The target is a response regulator from Planctomycetota.

Target sequence: MSEKIVLLAEDDSSHEALLRRAVSQSGVPCRLEVVHDGIEVIEYLFCTGKYANRDSQESPSLILLDLKMPRMNGLQVLQVLRRVRGNDFARFAPVVVLTSSESDHDVVEAYRLGAQSYICKPLDYPGFASAVAETLQYWIGLNKSAPKHHLGAYAMHEGL

Starting binder sequence: SDDEDEEIDEILIELIEILMKSMKEGKDNENLKKKYSKMFKLLLSSLSPEYAEEFKEKYPEFFEI

This is the structural model for those sequences.
Amino acid sequence: MSEKIVLLAEDDSSHEALLRRAVSQSGVPCRLEVVHDGIEVIEYLFCTGKYANRDSQESPSLILLDLKMPRMNGLQVLQVLRRVRGNDFARFAPVVVLTSSESDHDVVEAYRLGAQSYICKPLDYPGFASAVAETLQYWIGLNKSAPKHHLGAYAMHEGL
Amino acid sequence: SDDEDEEIDEILIELIEILMKSMKEGKDNENLKKKYSKMFKLLLSSLSPEYAEEFKEKYPEFFEI
Repeated sequence: MSEKIVLLAEDDSSHEALLRRAVSQSGVPCRLEVVHDGIEVIEYLFCTGKYANRDSQESPSLILLDLKMPRMNGLQVLQVLRRVRGNDFARFAPVVVLTSSESDHDVVEAYRLGAQSYICKPLDYPGFASAVAETLQYWIGLNKSAPKHHLGAYAMHEGL
Repeated sequence: SDDEDEEIDEILIELIEILMKSMKEGKDNENLKKKYSKMFKLLLSSLSPEYAEEFKEKYPEFFEI
């Protein structure tokens, strides 16, 4: 069986290293792919730019999205994905925000724009590692993704 | 909201312009041409009509063939 793909959008190399360690320690089998800004998220999902040779059939099962990134921040990523039709975005993966922001505005906006969950990064490593493991256990281990051929119906209903 | 719609249109234009640069760099690869053309059409169709017309006037050569 091929491992499920987790796409991590994180620009901070120290946070990336902590996330790689937490994912490894979680015991959840998955392949972690890392991008470093919002433009790269879009390029990865649509197999363009530096990700042009990616197999579009190997879509992420989960997107972990930081909000604070250069060029295009996480909220802007969510805005783009919502506009280009939930059909195509929903075919790729649920988006879980994983960020240091505790702002109520950011939480409200992320959910309004279609995020499936919002997790504030714990400040201590044990808490951080636990949050990552619980997230992976649910989204990779328990969550059942909607079949691709049914996603158009949900997009017609979205946003009202 | 109206403000959100305009902000998204501006972001989409930026993404389209970045994609156009990538399309020039990948013009000799048929697989890349297909991917870029598909993404280009998706992004362009996601623009509000006003922004789509402005883009069409700015880059008419992309709509002639």

Every structure and change in binding described here is a computed prediction, not a measurement.

Q: If the starting design acquires L32W, which way does binding move?

A: Downward, most likely. The binder's Leu32, in helix 2, rests against the target's Ala52. With tryptophan no reliable pose emerges, perhaps because the large ring lacks room.

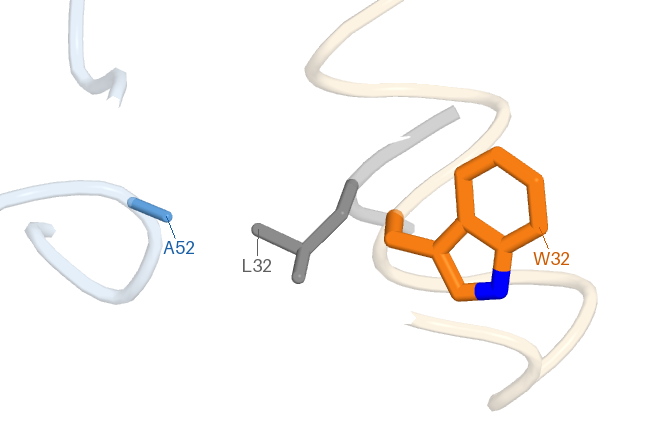
L32W beside Ala52, with the old side chain gray, the new one orange and the target's residues blue. The close-ups each come from a single predicted structure, whose polar contacts are dashed; the discussion ignores those that don't recur across predictions.

Q: Does D5W weaken the interaction?

A: Yes, it is predicted to. Asp5, in binder helix 1, only grazes the target's Arg83, and the variant cannot be placed confidently. Losing a negative charge near that arginine may matter.

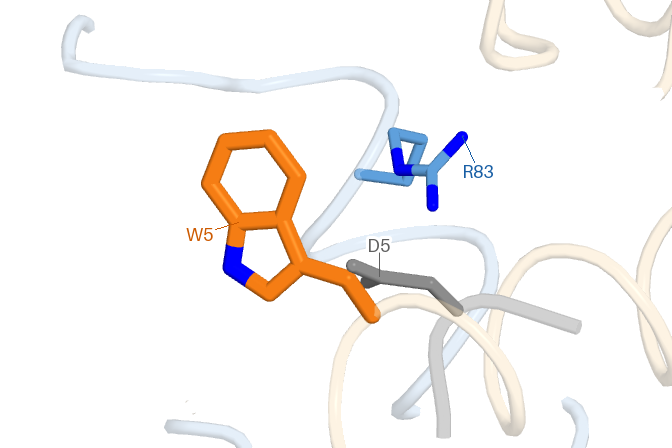
D5W near the target's Arg83.

Q: What is the net effect of I11L, S22Q and L32K together?

A: A large predicted gain. In helix 1, Leu11 keeps isoleucine's contacts with the target's Met72 and Gln76 and adds Val80. Ser22 hardly reached the target's Gly49, but the longer Gln22 hydrogen-bonds to that residue's backbone and to Glu43. Lys32 still rests on Ala52, and the binder's Asp5 gains a salt bridge to Arg83. The replacements share the credit, and all three enter the running best.

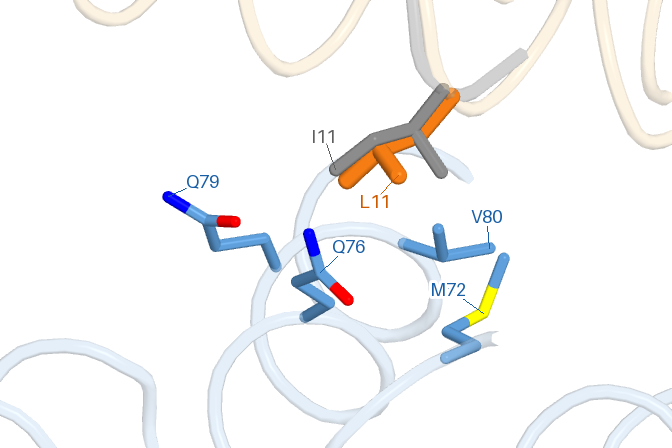
I11L among the target's Met72, Gln76, Gln79 and Val80.

Q: Is binding diminished in the Q22E, L43P, S48V variant?

A: Yes, sharply, in a prediction with no dependable pose. Glutamate at 22 cannot donate glutamine's hydrogen bonds and may repel the target's Glu43, while proline at 43 could disrupt helix 2. Ser48, in a binder loop, only brushed the target's Arg83.

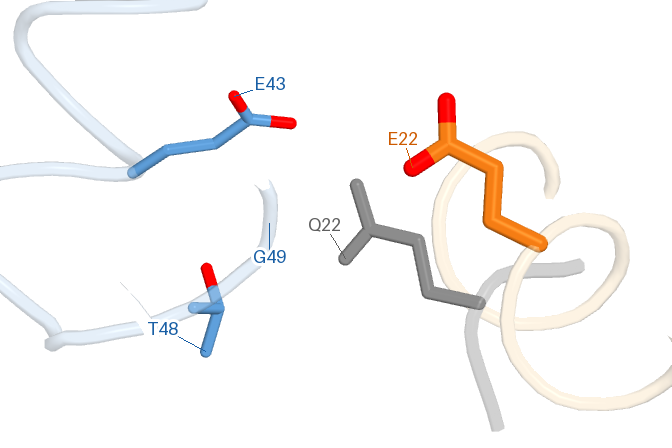
Q22E laid onto the earlier design's pose, near the target's Glu43, Thr48 and Gly49.

Q: Is the E4D, I18V, Y36I variant worse at binding than the running best?

A: Yes, it is predicted to be far worse, and its placement is uncertain. In helix 1, Glu4 forms salt bridges with the target's Arg82 and Arg112, and Ile18 meets Ile39. In helix 2, Tyr36 lies against the target's Thr48 and Ala52 and hydrogen-bonds to the Gly49 backbone. Each replacement is shorter, so lost reach is a plausible cause.

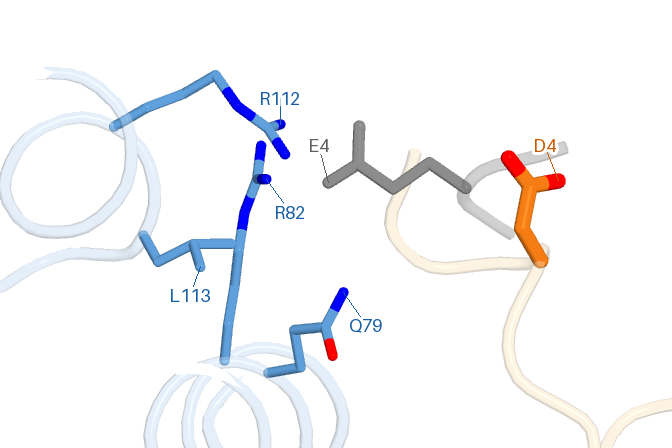
E4D near the target's Gln79, Arg82, Arg112 and Leu113.

Q: If the running best acquires D5A, L19S and L47F, where does binding go?

A: Steeply downward, most likely, with no trustworthy pose. Alanine cannot keep Asp5's salt bridge to the target's Arg83, and serine offers little of the surface that Leu19, in helix 1, sets against Thr48. The binder's loop residue Leu47 scarcely touched Arg83, so its part is unclear.

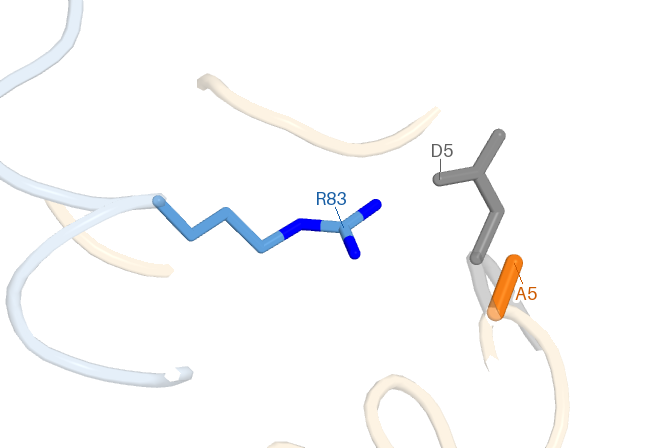
D5A beside the target's Arg83.

Q: Do E4Y, Y36L and L43I weaken the interaction?

A: Yes, the predicted weakening is severe, and no pose is convincing. Tyrosine at 4 lacks the charge that pairs with the target's Arg82 and Arg112, and leucine at 36 lacks tyrosine's ring and hydroxyl. Either could outweigh the change to Leu43, which only skims the target's Val84.

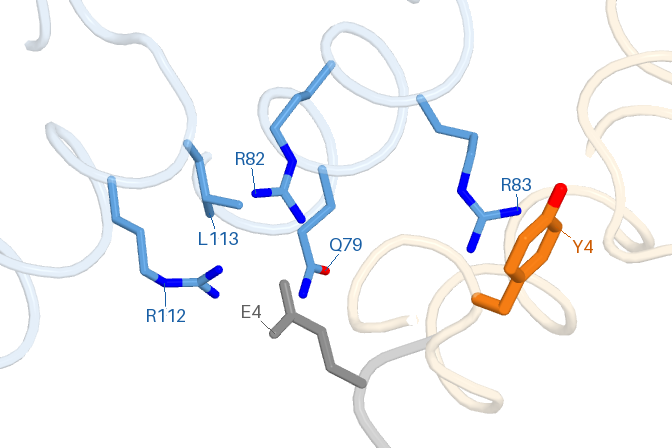
E4Y laid onto the earlier design's pose, near the target's Arg82, Arg83 and Arg112.

Q: What is the net effect of D5E, Q22L and L43F?

A: A large predicted loss, without a reliable pose. Leucine cannot make Gln22's hydrogen bonds to the target's Glu43 and Gly49. Glutamate keeps Asp5's charge but lengthens its reach, and phenylalanine adds bulk near the target's Val84. This step cannot separate their effects.

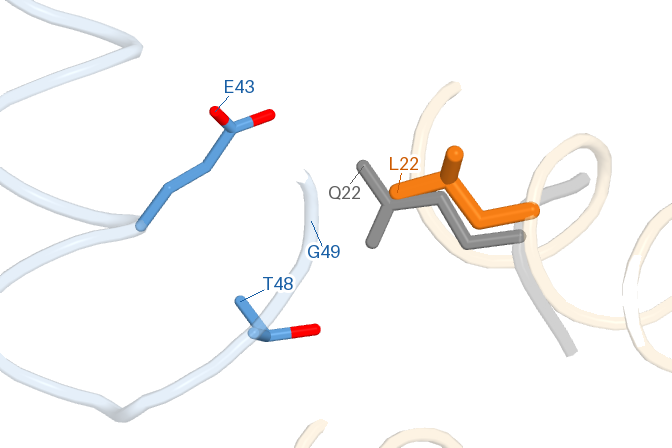
Q22L near the target's Glu43, Thr48 and Gly49.

Q: Is binding diminished in the D5N, E7L, D9Q variant?

A: Yes, greatly, according to a prediction that cannot settle on a pose. Helix 1 loses three negative charges. Glu7 only grazed the target's Gln79, but Asp5 and Asp9 both formed salt bridges with Arg83, and neutral amides are probably poor substitutes.

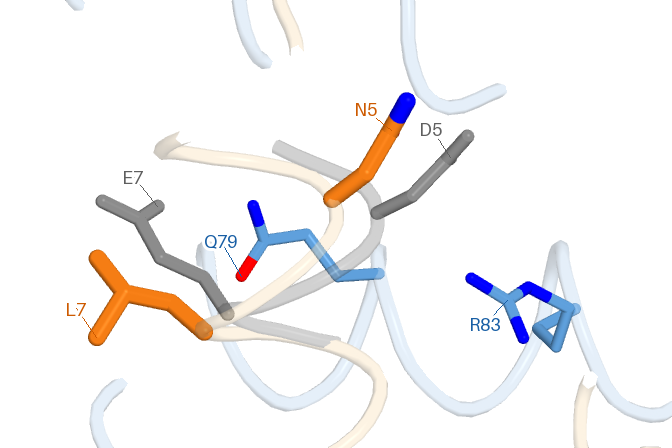
D5N and E7L laid onto the earlier design's pose, near the target's Gln79 and Arg83.

Q: Is the L42Y variant worse at binding than the running best?

A: Yes, it is predicted to be much worse. Leu42, in helix 2, sits against the target's Phe46, Val84 and Arg91. Tyrosine still touches the last two and adds hydrogen bonds to Arg91 and the Val84 backbone, but it loses Phe46. Nonpolar fit seems to count for more here than extra hydrogen bonds.

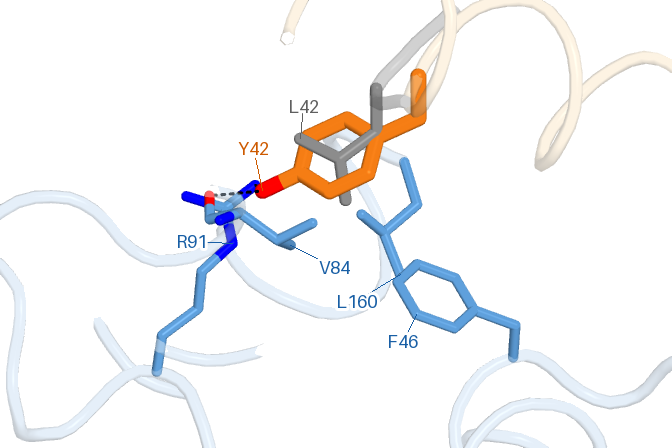
L42Y among the target's Phe46, Val84, Arg91 and Leu160.

Q: If the running best acquires L12Y, K35Y and M39P, which way does binding move?

A: Far downward, most likely, and the pose is unresolved. In helix 2, Lys35 touches the target's Cys47 and hydrogen-bonds to the backbones of Ala52 and Arg54, while Met39 covers Phe46 and Thr48. Tyrosine may not reproduce those bonds, and proline tends to break helices. Leu12, in helix 1, lay loosely by the target's Val80, Arg83 and Val84.

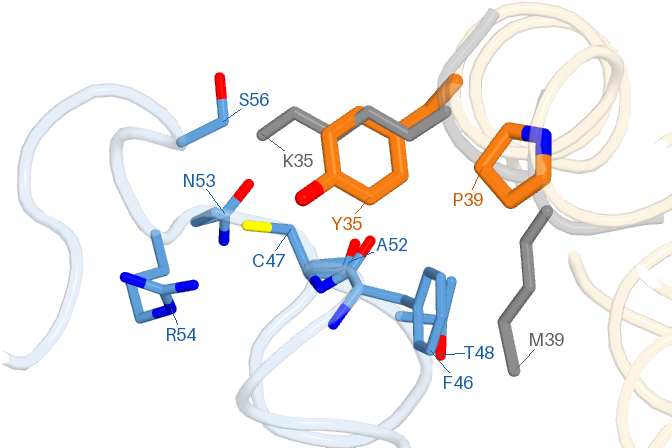
K35Y and M39P laid onto the earlier design's pose, near the target's Phe46, Cys47, Thr48, Ala52 and Arg54.

Q: Does S46Q weaken the interaction?

A: No, predicted binding is essentially unaffected. Ser46, in helix 2, touches the target's Val84 and makes a backbone hydrogen bond with Arg83. Glutamine keeps both and also leans on Arg83, to no evident benefit, so serine stays.

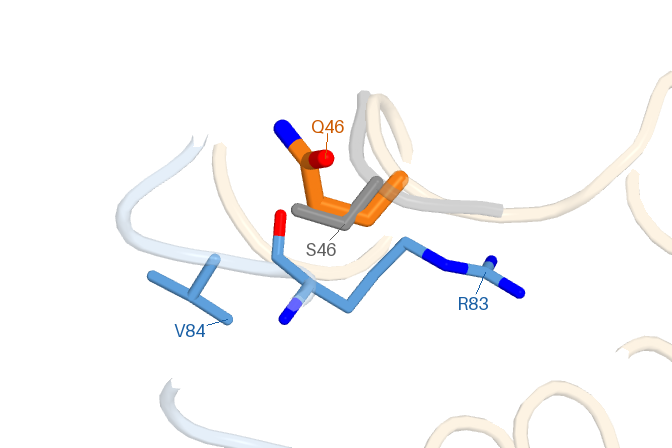
S46Q beside the target's Arg83 and Val84.

Q: What is the net effect of L43F alone?

A: A net gain in predicted binding. Where leucine only skimmed Val84, phenylalanine reaches the target's Ile42, Phe46, Val80 and Val84, apparently filling an underused hydrophobic patch. It joins the running best. Its earlier loss alongside D5E and Q22L therefore probably traces to one or both of those companions.

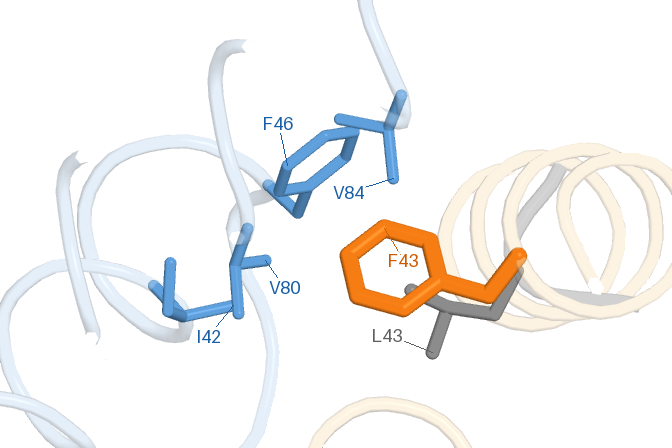
L43F among the target's Ile42, Phe46, Val80 and Val84.

Q: Is binding diminished in the N31F variant?

A: Yes, the prediction has it diminished. Neither side chain at this helix 2 position holds a steady contact with the target. However, the binder's Met39 loses the target's Thr48, and Phe43 loses Ile42 and Val80, suggesting an indirect shift in how the helix sits.

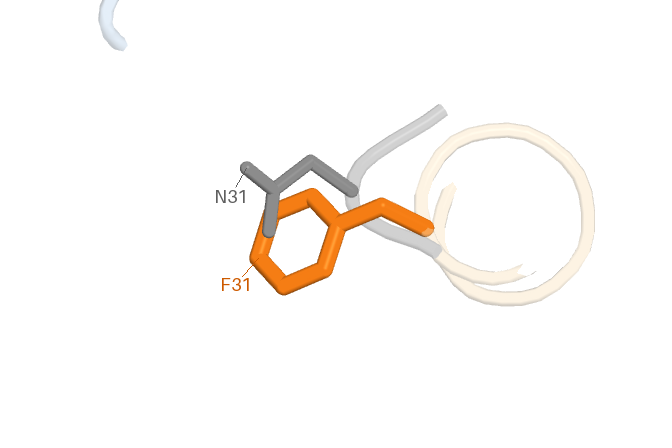
N31F, with no target residue close enough to be drawn.

Q: Is the L12F, L15H, L47F variant worse at binding than the running best?

A: Yes, far worse by prediction, with no credible pose. Leu15, in helix 1, nestles against the target's Ile42, Met72 and Val80, a greasy site that may reject polar histidine. Leu12 and Leu47 made only glancing contact, though larger rings could crowd either position.

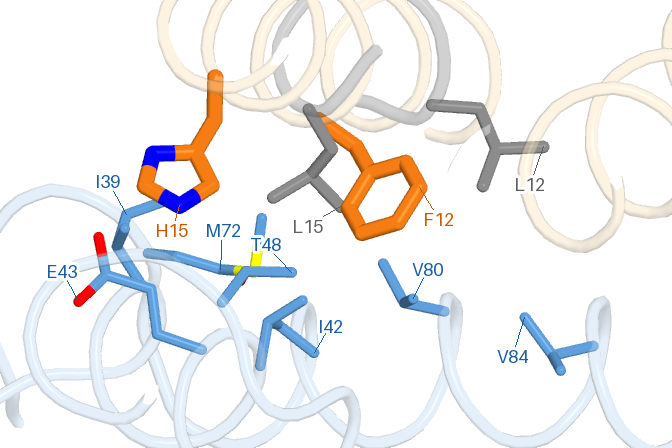
L15H and L12F near the target's Ile42, Met72, Val80 and Val84.

Q: If the running best acquires N31F, K33M and S46N, where does binding go?

A: Upward, most likely, and all three are carried forward. Phe31 and Met33, in helix 2, make no lasting target contact, nor did their predecessors. Asn46 keeps serine's contacts and also leans on the target's Arg83. Elsewhere, the binder's Leu12 settles against Val80, while Tyr36 loses its hydrogen bond to Gly49. The contacts do not really explain the gain: N31F alone was unfavorable, and Gln46 made the same contacts as Asn46 without benefit.

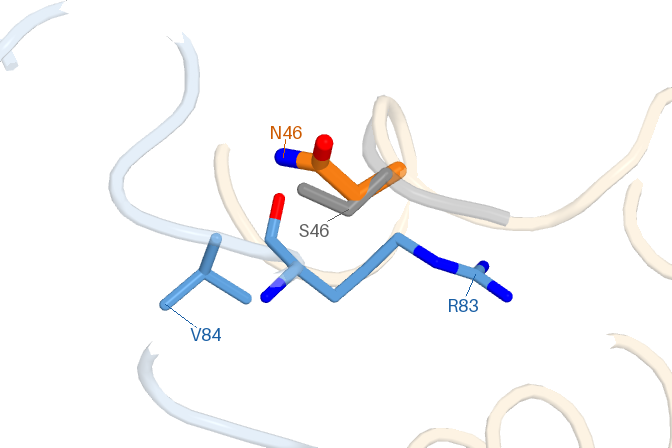
S46N beside the target's Arg83 and Val84.

Q: Does I8V weaken the interaction?

A: No, the modelled interaction is about the same. Both side chains at this helix 1 position lie against the target's Gln79 and Arg83, so isoleucine's extra carbon seems dispensable. The running best keeps Ile8.

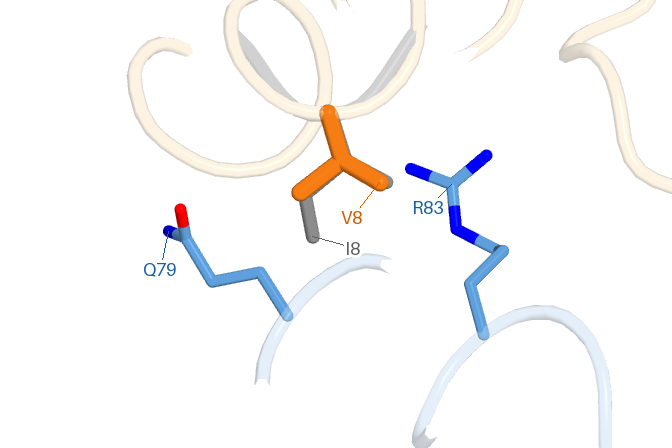
I8V beside the target's Gln79 and Arg83.

Q: What is the net effect of K35R?

A: No net effect is predicted. Arginine, also long and positively charged, preserves lysine's contact with the target's Cys47 and its hydrogen bonds to the Ala52 and Arg54 backbones. Lys35 stays.

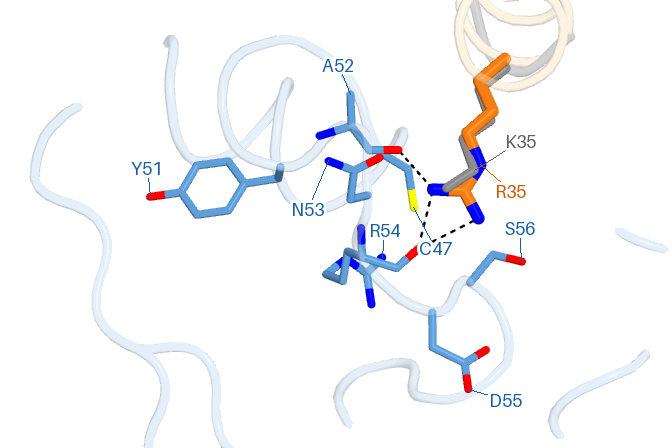
K35R near the target's Cys47, Ala52 and Arg54.

The best design overall carries I11L, S22Q, N31F, L32K, K33M, L43F and S46N. It has a confidently modelled interface and is predicted to bind far better than the start.

Final binder sequence: SDDEDEEIDELLIELIEILMKQMKEGKDNEFKMKKYSKMFKLFLSNLSPEYAEEFKEKYPEFFEI

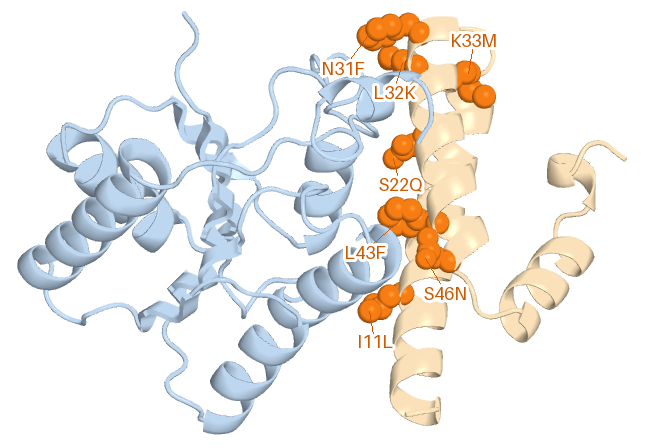
The whole final complex, with the target pale blue, the binder pale orange and the side chains that differ from the start as orange spheres.

The predictions favor a nonpolar center, with the binder's Leu11, Leu15, Met39, Leu42 and Phe43 covering the target's Ile42, Phe46, Met72, Val80 and Val84. The clearest single lessons are phenylalanine over leucine at 43 and leucine over tyrosine at 42.

Around that center, they favor acidic side chains at binder positions 4, 5 and 9, facing the target's Arg112 and Arg83. They also favor glutamine at 22 for the target's Glu43 and Gly49, tyrosine at 36 against Thr48 and Ala52, and lysine or arginine at 35 for the backbone of the target's loop. Binder position 8 accepts isoleucine or valine, and 46 accepts several polar residues.

Tryptophan at 5 or 32 is disfavored. So, on the weaker evidence of combined replacements, are neutralizing the acidic cluster, giving up Gln22's hydrogen bonds, placing polar residues at 15 or 19, and putting proline in helix 2.